# Substitutions in a minibinder against a Nocardia globerula PE family protein

The target is a PE family protein from Nocardia globerula, possibly a single domain of it.

Target sequence: MSAALPRVSVNPTTPKSIPHGTDRKMTEMIAPSDLYLKLQSALDDLRDVQRTVQQLTHEYQSYDPRALGVDTLGEPTTGPDATEALLRALANLKGSFTASEEFFDQALAYGSRLQIKD

Starting binder: MSEEELKRRVRNSIYAVNFFVREGERLLKKAKKKGIETEATQRLKELLEIAKAHKKRLETEPLTPEEIMEEIREVKKVILEIHKVMKELRQ

Predicted starting complex, target first:
Amino acid sequence: MSAALPRVSVNPTTPKSIPHGTDRKMTEMIAPSDLYLKLQSALDDLRDVQRTVQQLTHEYQSYDPRALGVDTLGEPTTGPDATEALLRALANLKGSFTASEEFFDQALAYGSRLQIKD
Amino acid sequence: MSEEELKRRVRNSIYAVNFFVREGERLLKKAKKKGIETEATQRLKELLEIAKAHKKRLETEPLTPEEIMEEIREVKKVILEIHKVMKELRQ
């Protein structure tokens, strides 16, 4: 639509109010509300990943670790020791997600205060 | 879900309502100044009142955690609808 303009000269950018030519430094800023919702969507995605990791933690905890073997391609270890290490890594991951969620909350709080100046 | 996490989610829902109500009311004021009244401006007015009602419920009613999460889900839905109508009005 705006690409059909007769080359910039003139203007109606919106029906009357802001021709691209004269308002170039103000044109086409993404609305803060658009970016806010993208940020919220990213947080929702994180929460989905958190749920998946929690379910996987539960599923790994349901093994009898003494019934598990470990391949010989890495450092020697046992089923119980490898399972414990895996569960510790998942716990650390869940902690990192909690910290990330807090930073998302901070970003959303400040993002909700933005507005384009008139 | 921990009590602290629930409080953060409530706070963010209230911030989101405040934000979209402010921006929606700005657009309605601009439309009124231009004499524009359409199905979209009327729909936006209705959605803003719904969002304010959810915010008031979160701020004032003694809700269980489950009820709080339901209100938060409803706020998210209303805000997405507000955003959609605001985009239509900006075009």
């Amino acid at each position: 639509m705006s690409a059909a303009l007769p080359r910039v000269s003139v203007n109606p950018t919106t029906p009357k109010s802001i021709p691209h030519g004269t308002d170039r430094k103000m044109t086409e800023m993404i609305a803060p509300s658009d970016l806010y919702l993208k940020l919220q969507s990213a947080l929702d995605d994180l929460r989905d990943v958190q749920r998946t990791v929690q379910q996987l933690t539960h599923e790994y905890q349901s093994y009898d670790p003494r019934a598990l073997g470990v391949d010989t391609l890495g450092e020697p270890t046992t089923g119980p020791d490898a399972t414990e290490a895996l569960l510790r890594a998942l716990a650390n991951l869940k902690g990192s997600f909690t910290a990330s969620e807090e930073f998302f909350d901070q970003a959303l709080a400040y993002g909700s205060r933005l507005q384009i100046k008139d | 879900m921990s009590e602290e996490e629930l409080k953060r989610r409530v706070r963010n829902s209230i911030y989101a309502v405040n934000f979209f109500v402010r921006e929606g009311e700005r657009l309605l004021k601009k439309a009124k100044k231009k004499g524009i009244e359409t199905e979209a401006t009327q729909r936006l007015k209705e959605l803003l009142e719904i969002a304010k009602a959810h915010k008031k419920r979160l701020e004032t009613e003694p809700l269980t955690p489950e009820e709080i999460m339901e209100e938060i889900r409803e706020v998210k839905k209303v805000i997405l609808e507000i955003h959609k109508v605001m985009k239509e009005l900006r075009q």

Every structure and outcome here is a computed prediction, with nothing measured in a lab.

## Round 1: K87R

Binder K87 is in helix 3 and has no assignable contacts, because the starting design is not reliably docked on the target. After K87R, the binder shows about the same predicted affinity. Arginine keeps the positive charge, the docking stays uncertain, and the starting design remains the current lead.

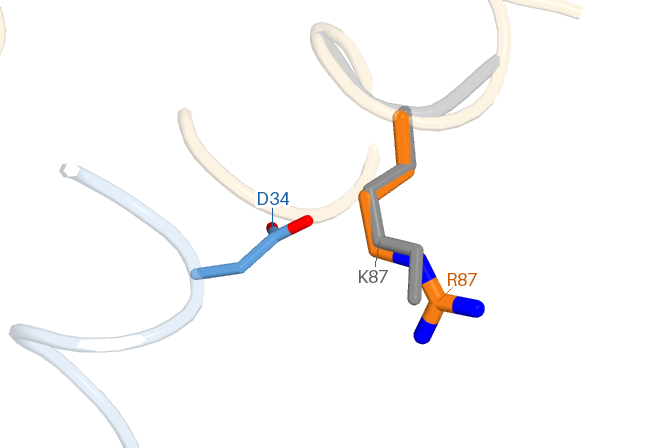
K87R near target D34, with the old binder overlaid on the new pose; close-ups show old side chains in gray, new ones in orange and target residues in blue. Here and below, any dashes link polar atoms that lie close in one sampled model; only those that persist from model to model count as bonds in the text.

## Round 2: K87N

The same lysine now becomes a shorter, neutral amide. Relative to the current lead, predicted binding is essentially unchanged, so K87 stays. With neither version convincingly placed, this says little about what the position prefers.

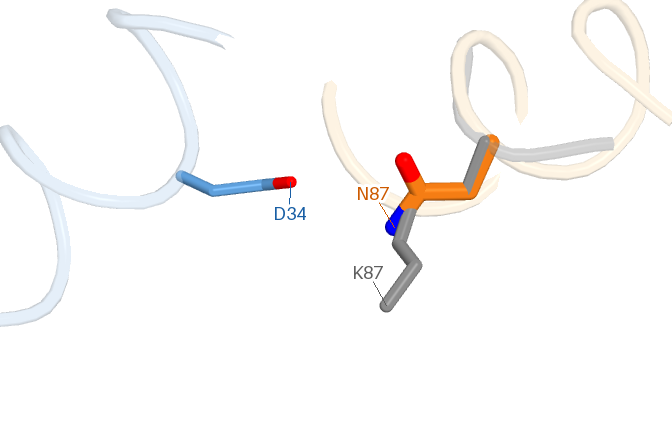
K87N near target D34, with the old binder overlaid on the new pose.

## Round 3: E5D+R9Q

Binder E5 and R9 lie early in helix 1, with no known partners. With the current lead as the baseline, E5D+R9Q keeps predicted affinity about level. Shortening the acid and removing a positive charge leaves the docking unresolved, and neither substitution is kept.

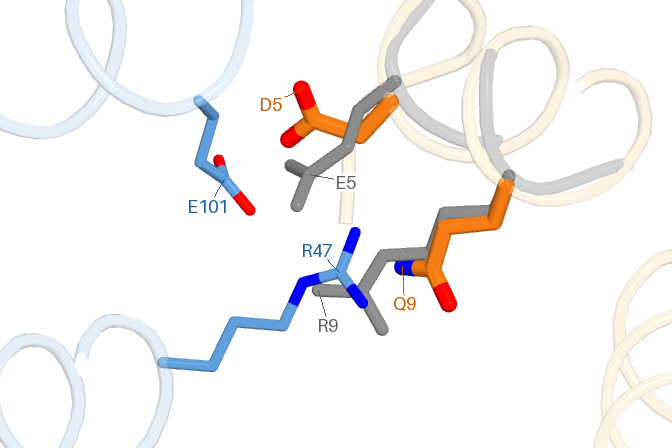
E5D+R9Q, with target R47 and E101.

## Round 4: N12D+H83K

Binder N12 is in helix 1 and H83 in helix 3, both without dependable contacts. If we introduce N12D+H83K, we see looser predicted binding, and the pair is dropped. There is still no trustworthy complex to explain the loss or pin it on either substitution.

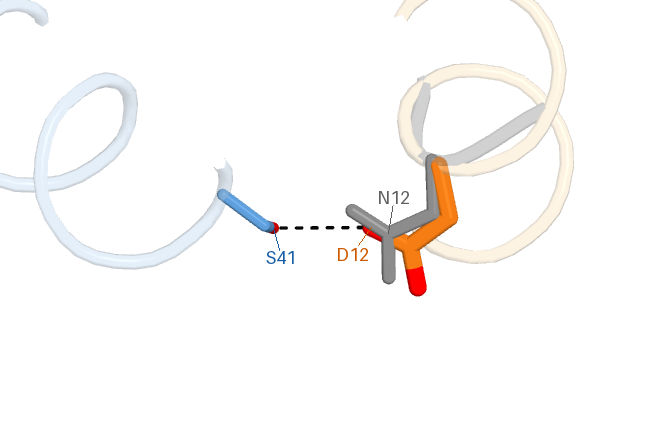
N12D near target S41, with the old binder overlaid on the new pose.

## Round 5: F19H+R90Y

Binder F19 is in helix 1 and R90 at the end of helix 3, again with no established partners. Bearing F19H+R90Y, the binder is predicted to bind more strongly, and it becomes the current lead.

A credible interface now appears. H19 rests against target P32, S33 and S112, hydrogen bonding to S33 and the S112 backbone. Y90 lies on target M26, M29 and I30. A polar ring suits the serines and a broad aromatic face suits the hydrophobic patch, but this round cannot divide the credit.

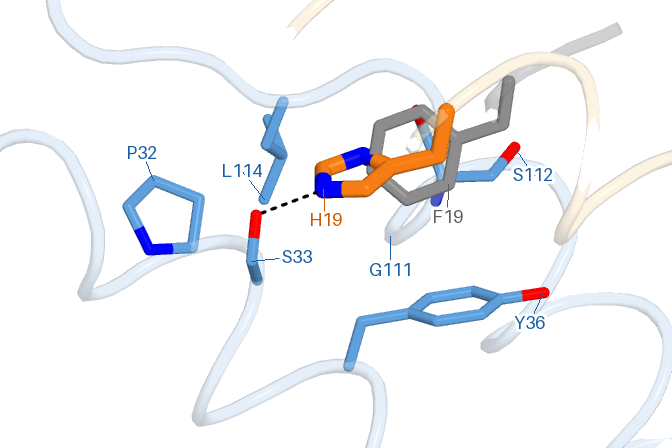
F19H, with target P32, S33, Y36 and S112.

## Round 6: R22L+K76R

Binder R22, in helix 1, hydrogen bonds to target Q115 and the backbone of S112 and L114, while lying along R113 and Q115. Binder K76, in helix 3, forms a salt bridge with target D44. After R22L+K76R, the binder shows a large loss in predicted affinity, and the pair is discarded.

The docking becomes unreliable. Leucine cannot make arginine's side-chain hydrogen bonds, so R22L is the likelier cause, although K76R could contribute.

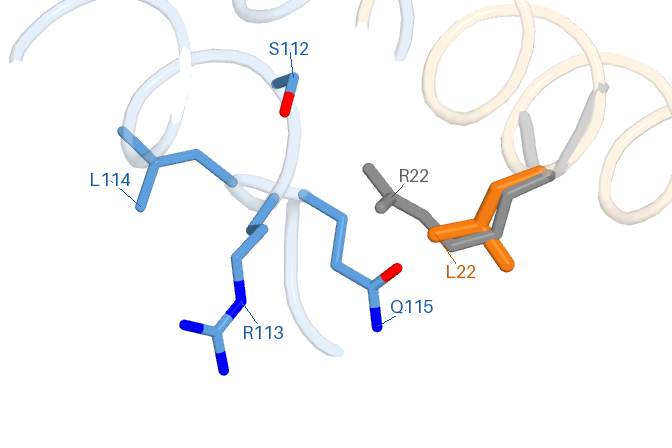
R22L overlaid on the earlier design's pose, with target S112, R113, L114 and Q115.

## Round 7: R22E

Here R22, which grips the target's S112 to Q115 stretch, changes alone. Relative to the current lead, predicted binding deteriorates sharply, so arginine stays.

Again no dependable complex forms. Backbone carbonyls need hydrogen-bond donors, which neither glutamate nor leucine offers in its side chain. That shared deficit plausibly explains both results.

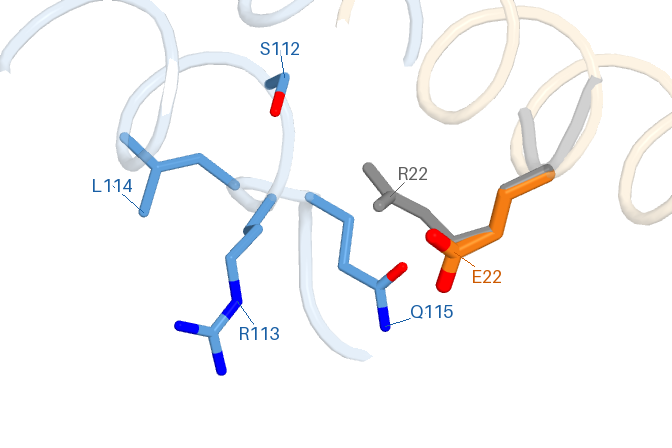
R22E overlaid on the earlier design's pose, with target S112, R113, L114 and Q115.

## Round 8: Y90D

Binder Y90 covers target M26, M29 and I30. Against the current lead, Y90D lowers predicted affinity and is not kept.

D90 finds no lasting partner. Binder H83 and M86 also lose touch with target I30, and binder R26 loses its hydrogen bond to the target's I116 backbone. A small, charged side chain is a poor match for a greasy patch, and the ring probably helps seat its neighbors too.

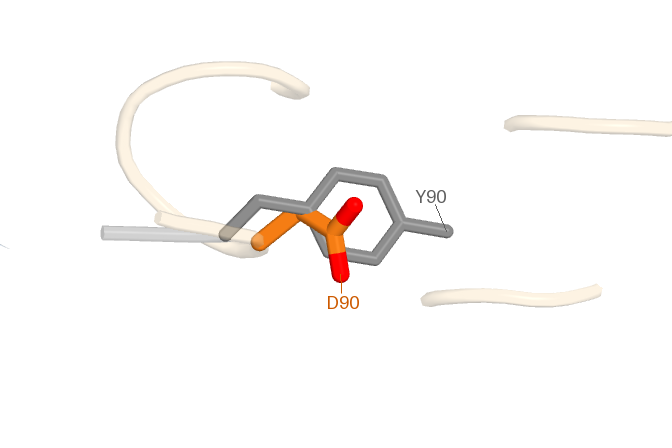
Y90D, with the old binder overlaid on the new pose and no target residues drawn.

## Round 9: F20V+K34N

In helix 1, binder F20 leans on target S33 and L37, while binder K34 makes no consistent contact. If we introduce F20V+K34N, we see much looser predicted binding, and the current lead stands.

The binder no longer docks convincingly. Valine may be too short to fill the ring's space, and it is less favorable in a helix, but F20V is not tested alone.

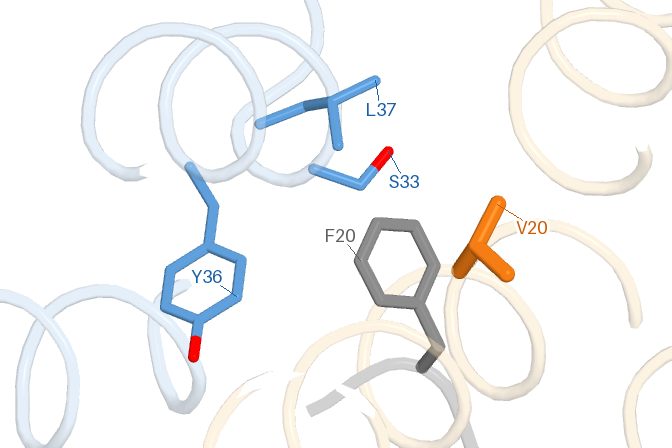
F20V, with target S33, Y36 and L37.

## Round 10: A16G

Binder A16, in helix 1, presses against target Y36. Bearing A16G, the binder is predicted to bind more strongly, and this becomes the current lead.

The G16 backbone hydrogen bonds to target Y36. Glycine usually costs helix stability, but removing the methyl group seems to let the tyrosine reach the main chain.

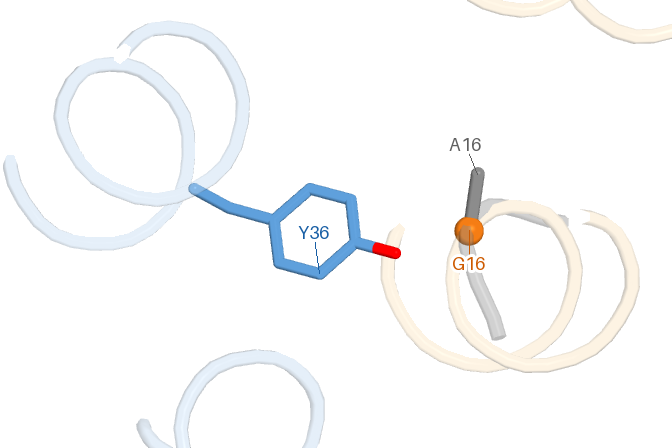
A16G, with target Y36.

## Round 11: H19L

Binder H19 touches target P32, S33 and S112, with hydrogen bonds to S33 and the S112 backbone. After H19L, the binder shows a large drop in predicted affinity, so histidine stays.

Leucine keeps the packing and adds target Y36, but loses the hydrogen bonds. Elsewhere, binder R11 loses its salt bridge with target D105, binder Y15 leaves target L108, and binder R22 leaves target R113. Histidine's polar contacts may hold helix 1 in register.

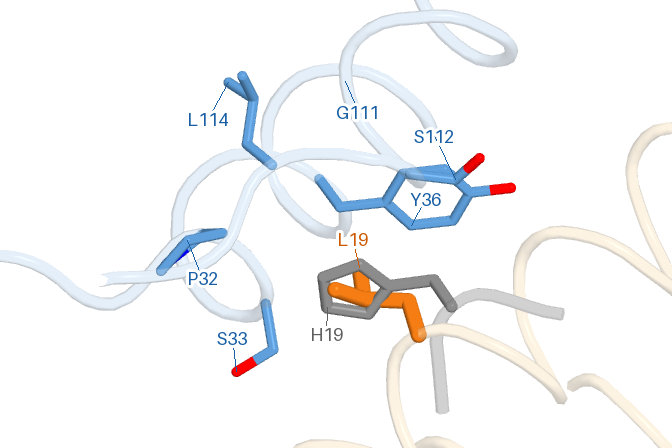
H19L, with target P32, S33, Y36 and S112.

## Round 12: K87F

Binder K87 now lies against target I30. Relative to the current lead, predicted binding deteriorates steeply with K87F, which is dropped.

Phenylalanine might seem a natural partner for isoleucine, yet the docking becomes uncertain. The rigid ring may not fit where a flexible chain does, though the contacts do not settle this.

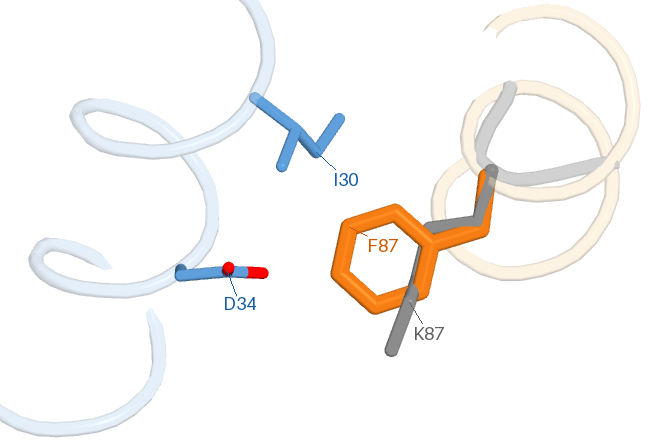
K87F overlaid on the earlier design's pose, with target I30 and D34.

## Round 13: N12Q

Binder N12 touches target L108 and makes a backbone-mediated hydrogen bond with target Y36. With the current lead as the baseline, N12Q raises predicted affinity and is carried forward.

Q12 keeps the L108 contact and now hydrogen bonds to target R47 and D105 in place of Y36. The extra methylene probably gives the amide, which can both accept and donate, enough reach to bridge these oppositely charged residues.

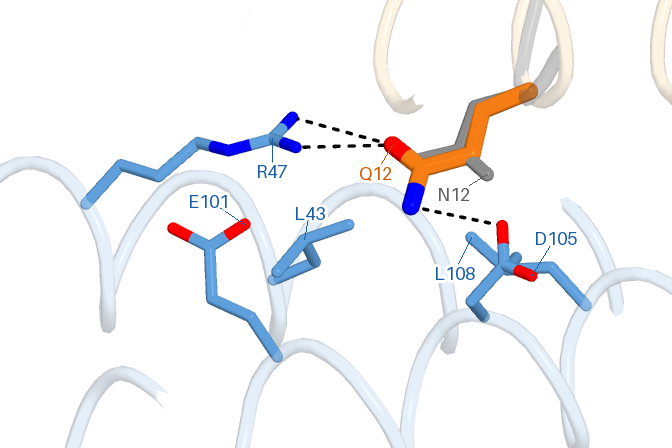
N12Q, with the old binder overlaid on the new pose, beside target R47, D105 and L108.

## Round 14: H54N

Binder H54, in helix 2, has no regular contact with the target. If we introduce H54N, we see steady predicted binding, and the current lead is unchanged. Asparagine makes no lasting contact either, as expected for a position outside the interface.

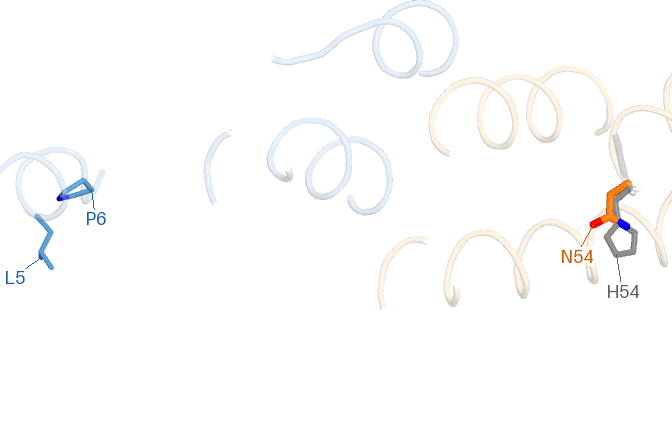
H54N, with target L5 and P6.

## Round 15: H19F

This restores the starting residue in place of H19, the hydrogen-bonding partner of target S33 and S112. Bearing H19F, the binder is predicted to bind less strongly, so H19 is retained.

F19 contacts target P32, S33, Y36 and S112. Binder F20 also gains target Y36, and binder H83 gains packing against target D34. As with leucine, the added packing apparently cannot replace the hydrogen bonds. This reversal shows that histidine contributes in its own right.

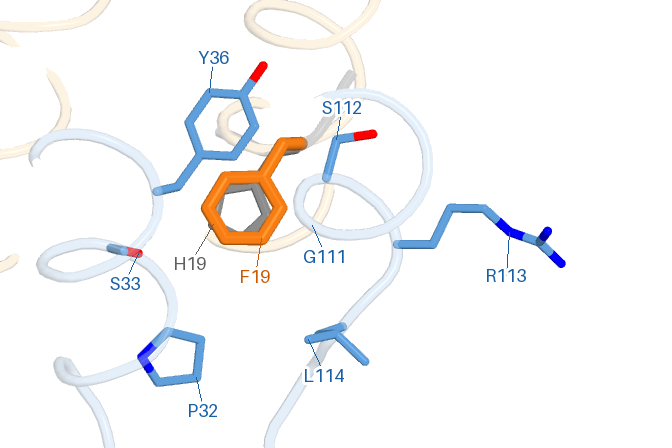
H19F, with target P32, S33, Y36 and S112.

## Round 16: E88D

Binder E88, in helix 3, has no persistent partner. After E88D, predicted affinity is on par with the current lead, which stays in place. D88 only grazes target S17, so the acid's length seems to matter little here.

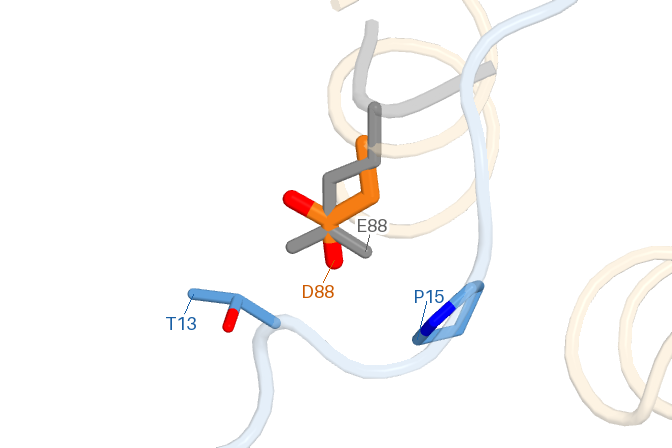
E88D, with target T13 and P15.

## Round 17: H83D

Binder H83 nestles against target I30, S33 and L37 and hydrogen bonds to target D34. Relative to the current lead, predicted binding deteriorates with H83D, and histidine stays.

D83 keeps only the L37 packing and puts a negative charge beside target D34. Binder K87 gains a salt bridge with D34, but both it and binder M86 lose target I30, and binder Y90 loses target M26. Repulsion and the missing ring likely shift helix 3 away from its patch.

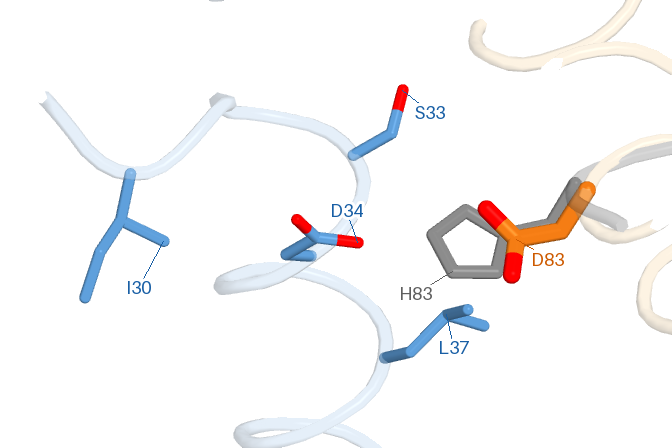
H83D, with target I30, S33, D34 and L37.

## Round 18: H19K+K34R

Binder H19 bonds to target S33 and S112, while binder K34 just brushes target T22 and D23. Against the current lead, H19K+K34R lowers predicted affinity, and neither substitution is kept.

K19 touches target S33, Y36 and S112 and hydrogen bonds to the L114 backbone, giving up histidine's bonds. R34 bonds to the backbone of target P19, and binder H83 and L89 gain packing on target D34 and I18, respectively. However, binder R22 loses its R113 and Q115 packing and its L114 bond on the target. Lysine may be competing with R22, though the paired substitutions leave the cause open.

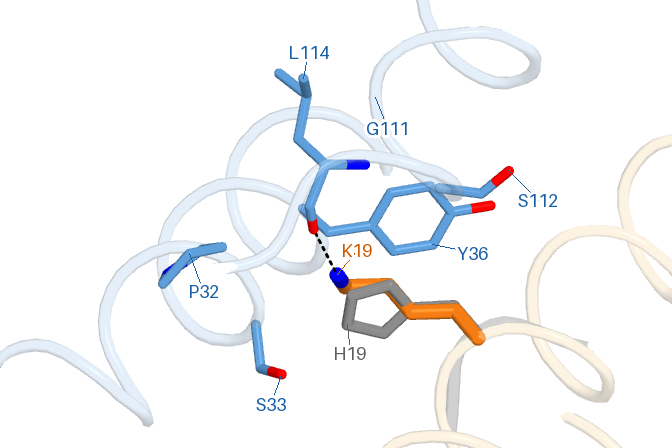
H19K, with target S33, Y36, S112 and L114.

## Round 19: E70T

Binder E70, in helix 3, does not steadily engage the target. If we introduce E70T, we see about the same predicted binding, and E70 stays. Threonine finds no partner either, which probably explains the indifference.

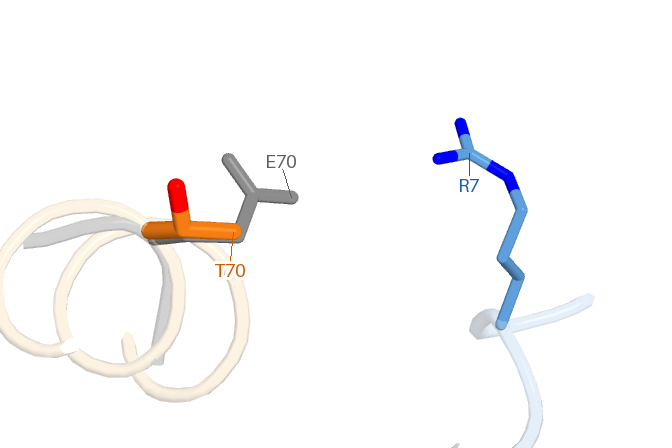
E70T, with target R7.

## The resulting design

The best design is the round 13 lead, carrying N12Q+A16G+F19H+R90Y. It is predicted to bind far better than the start, with a confidently modelled interface.

Final binder: MSEEELKRRVRQSIYGVNHFVREGERLLKKAKKKGIETEATQRLKELLEIAKAHKKRLETEPLTPEEIMEEIREVKKVILEIHKVMKELYQ

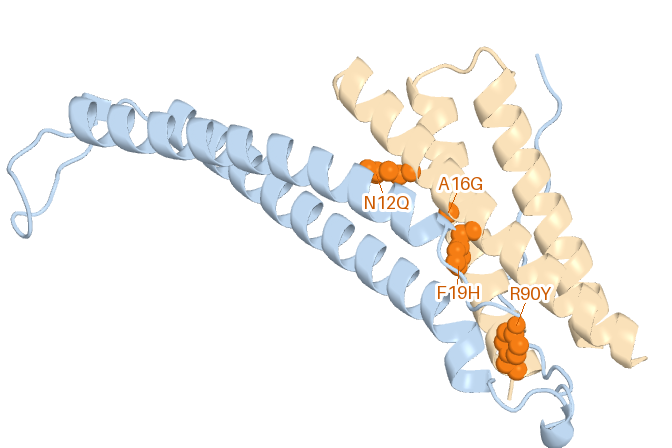
The final complex, with the target in pale blue, the binder in pale orange and side chains that differ from the start as orange spheres.

## What this target wants

The predictions favor an interface built from binder helices 1 and 3. Helix 1 needs well-placed hydrogen bonds: Q12 to target R47 and D105, H19 to target S33 and S112, and R22 to the target's S112 to Q115 stretch. Glycine at binder position 16 leaves room for target Y36, and the F20 ring against target L37 is probably worth keeping.

Helix 3 covers the target's M26, M29 and I30 patch, with aromatic Y90 supported by M86, flexible K87 and H83, which also bonds to target D34. Modelled salt bridges join binder R8 to target E101, R11 to D105, R26 and K30 to D118, and K76 to D44, though none is tested alone.

The predictions argue against hydrophobic replacements for H19, losing arginine at binder position 22, aspartate at 83 or 90, and phenylalanine at 87. The substitutions tried at binder positions 54, 70 and 88 make little predicted difference.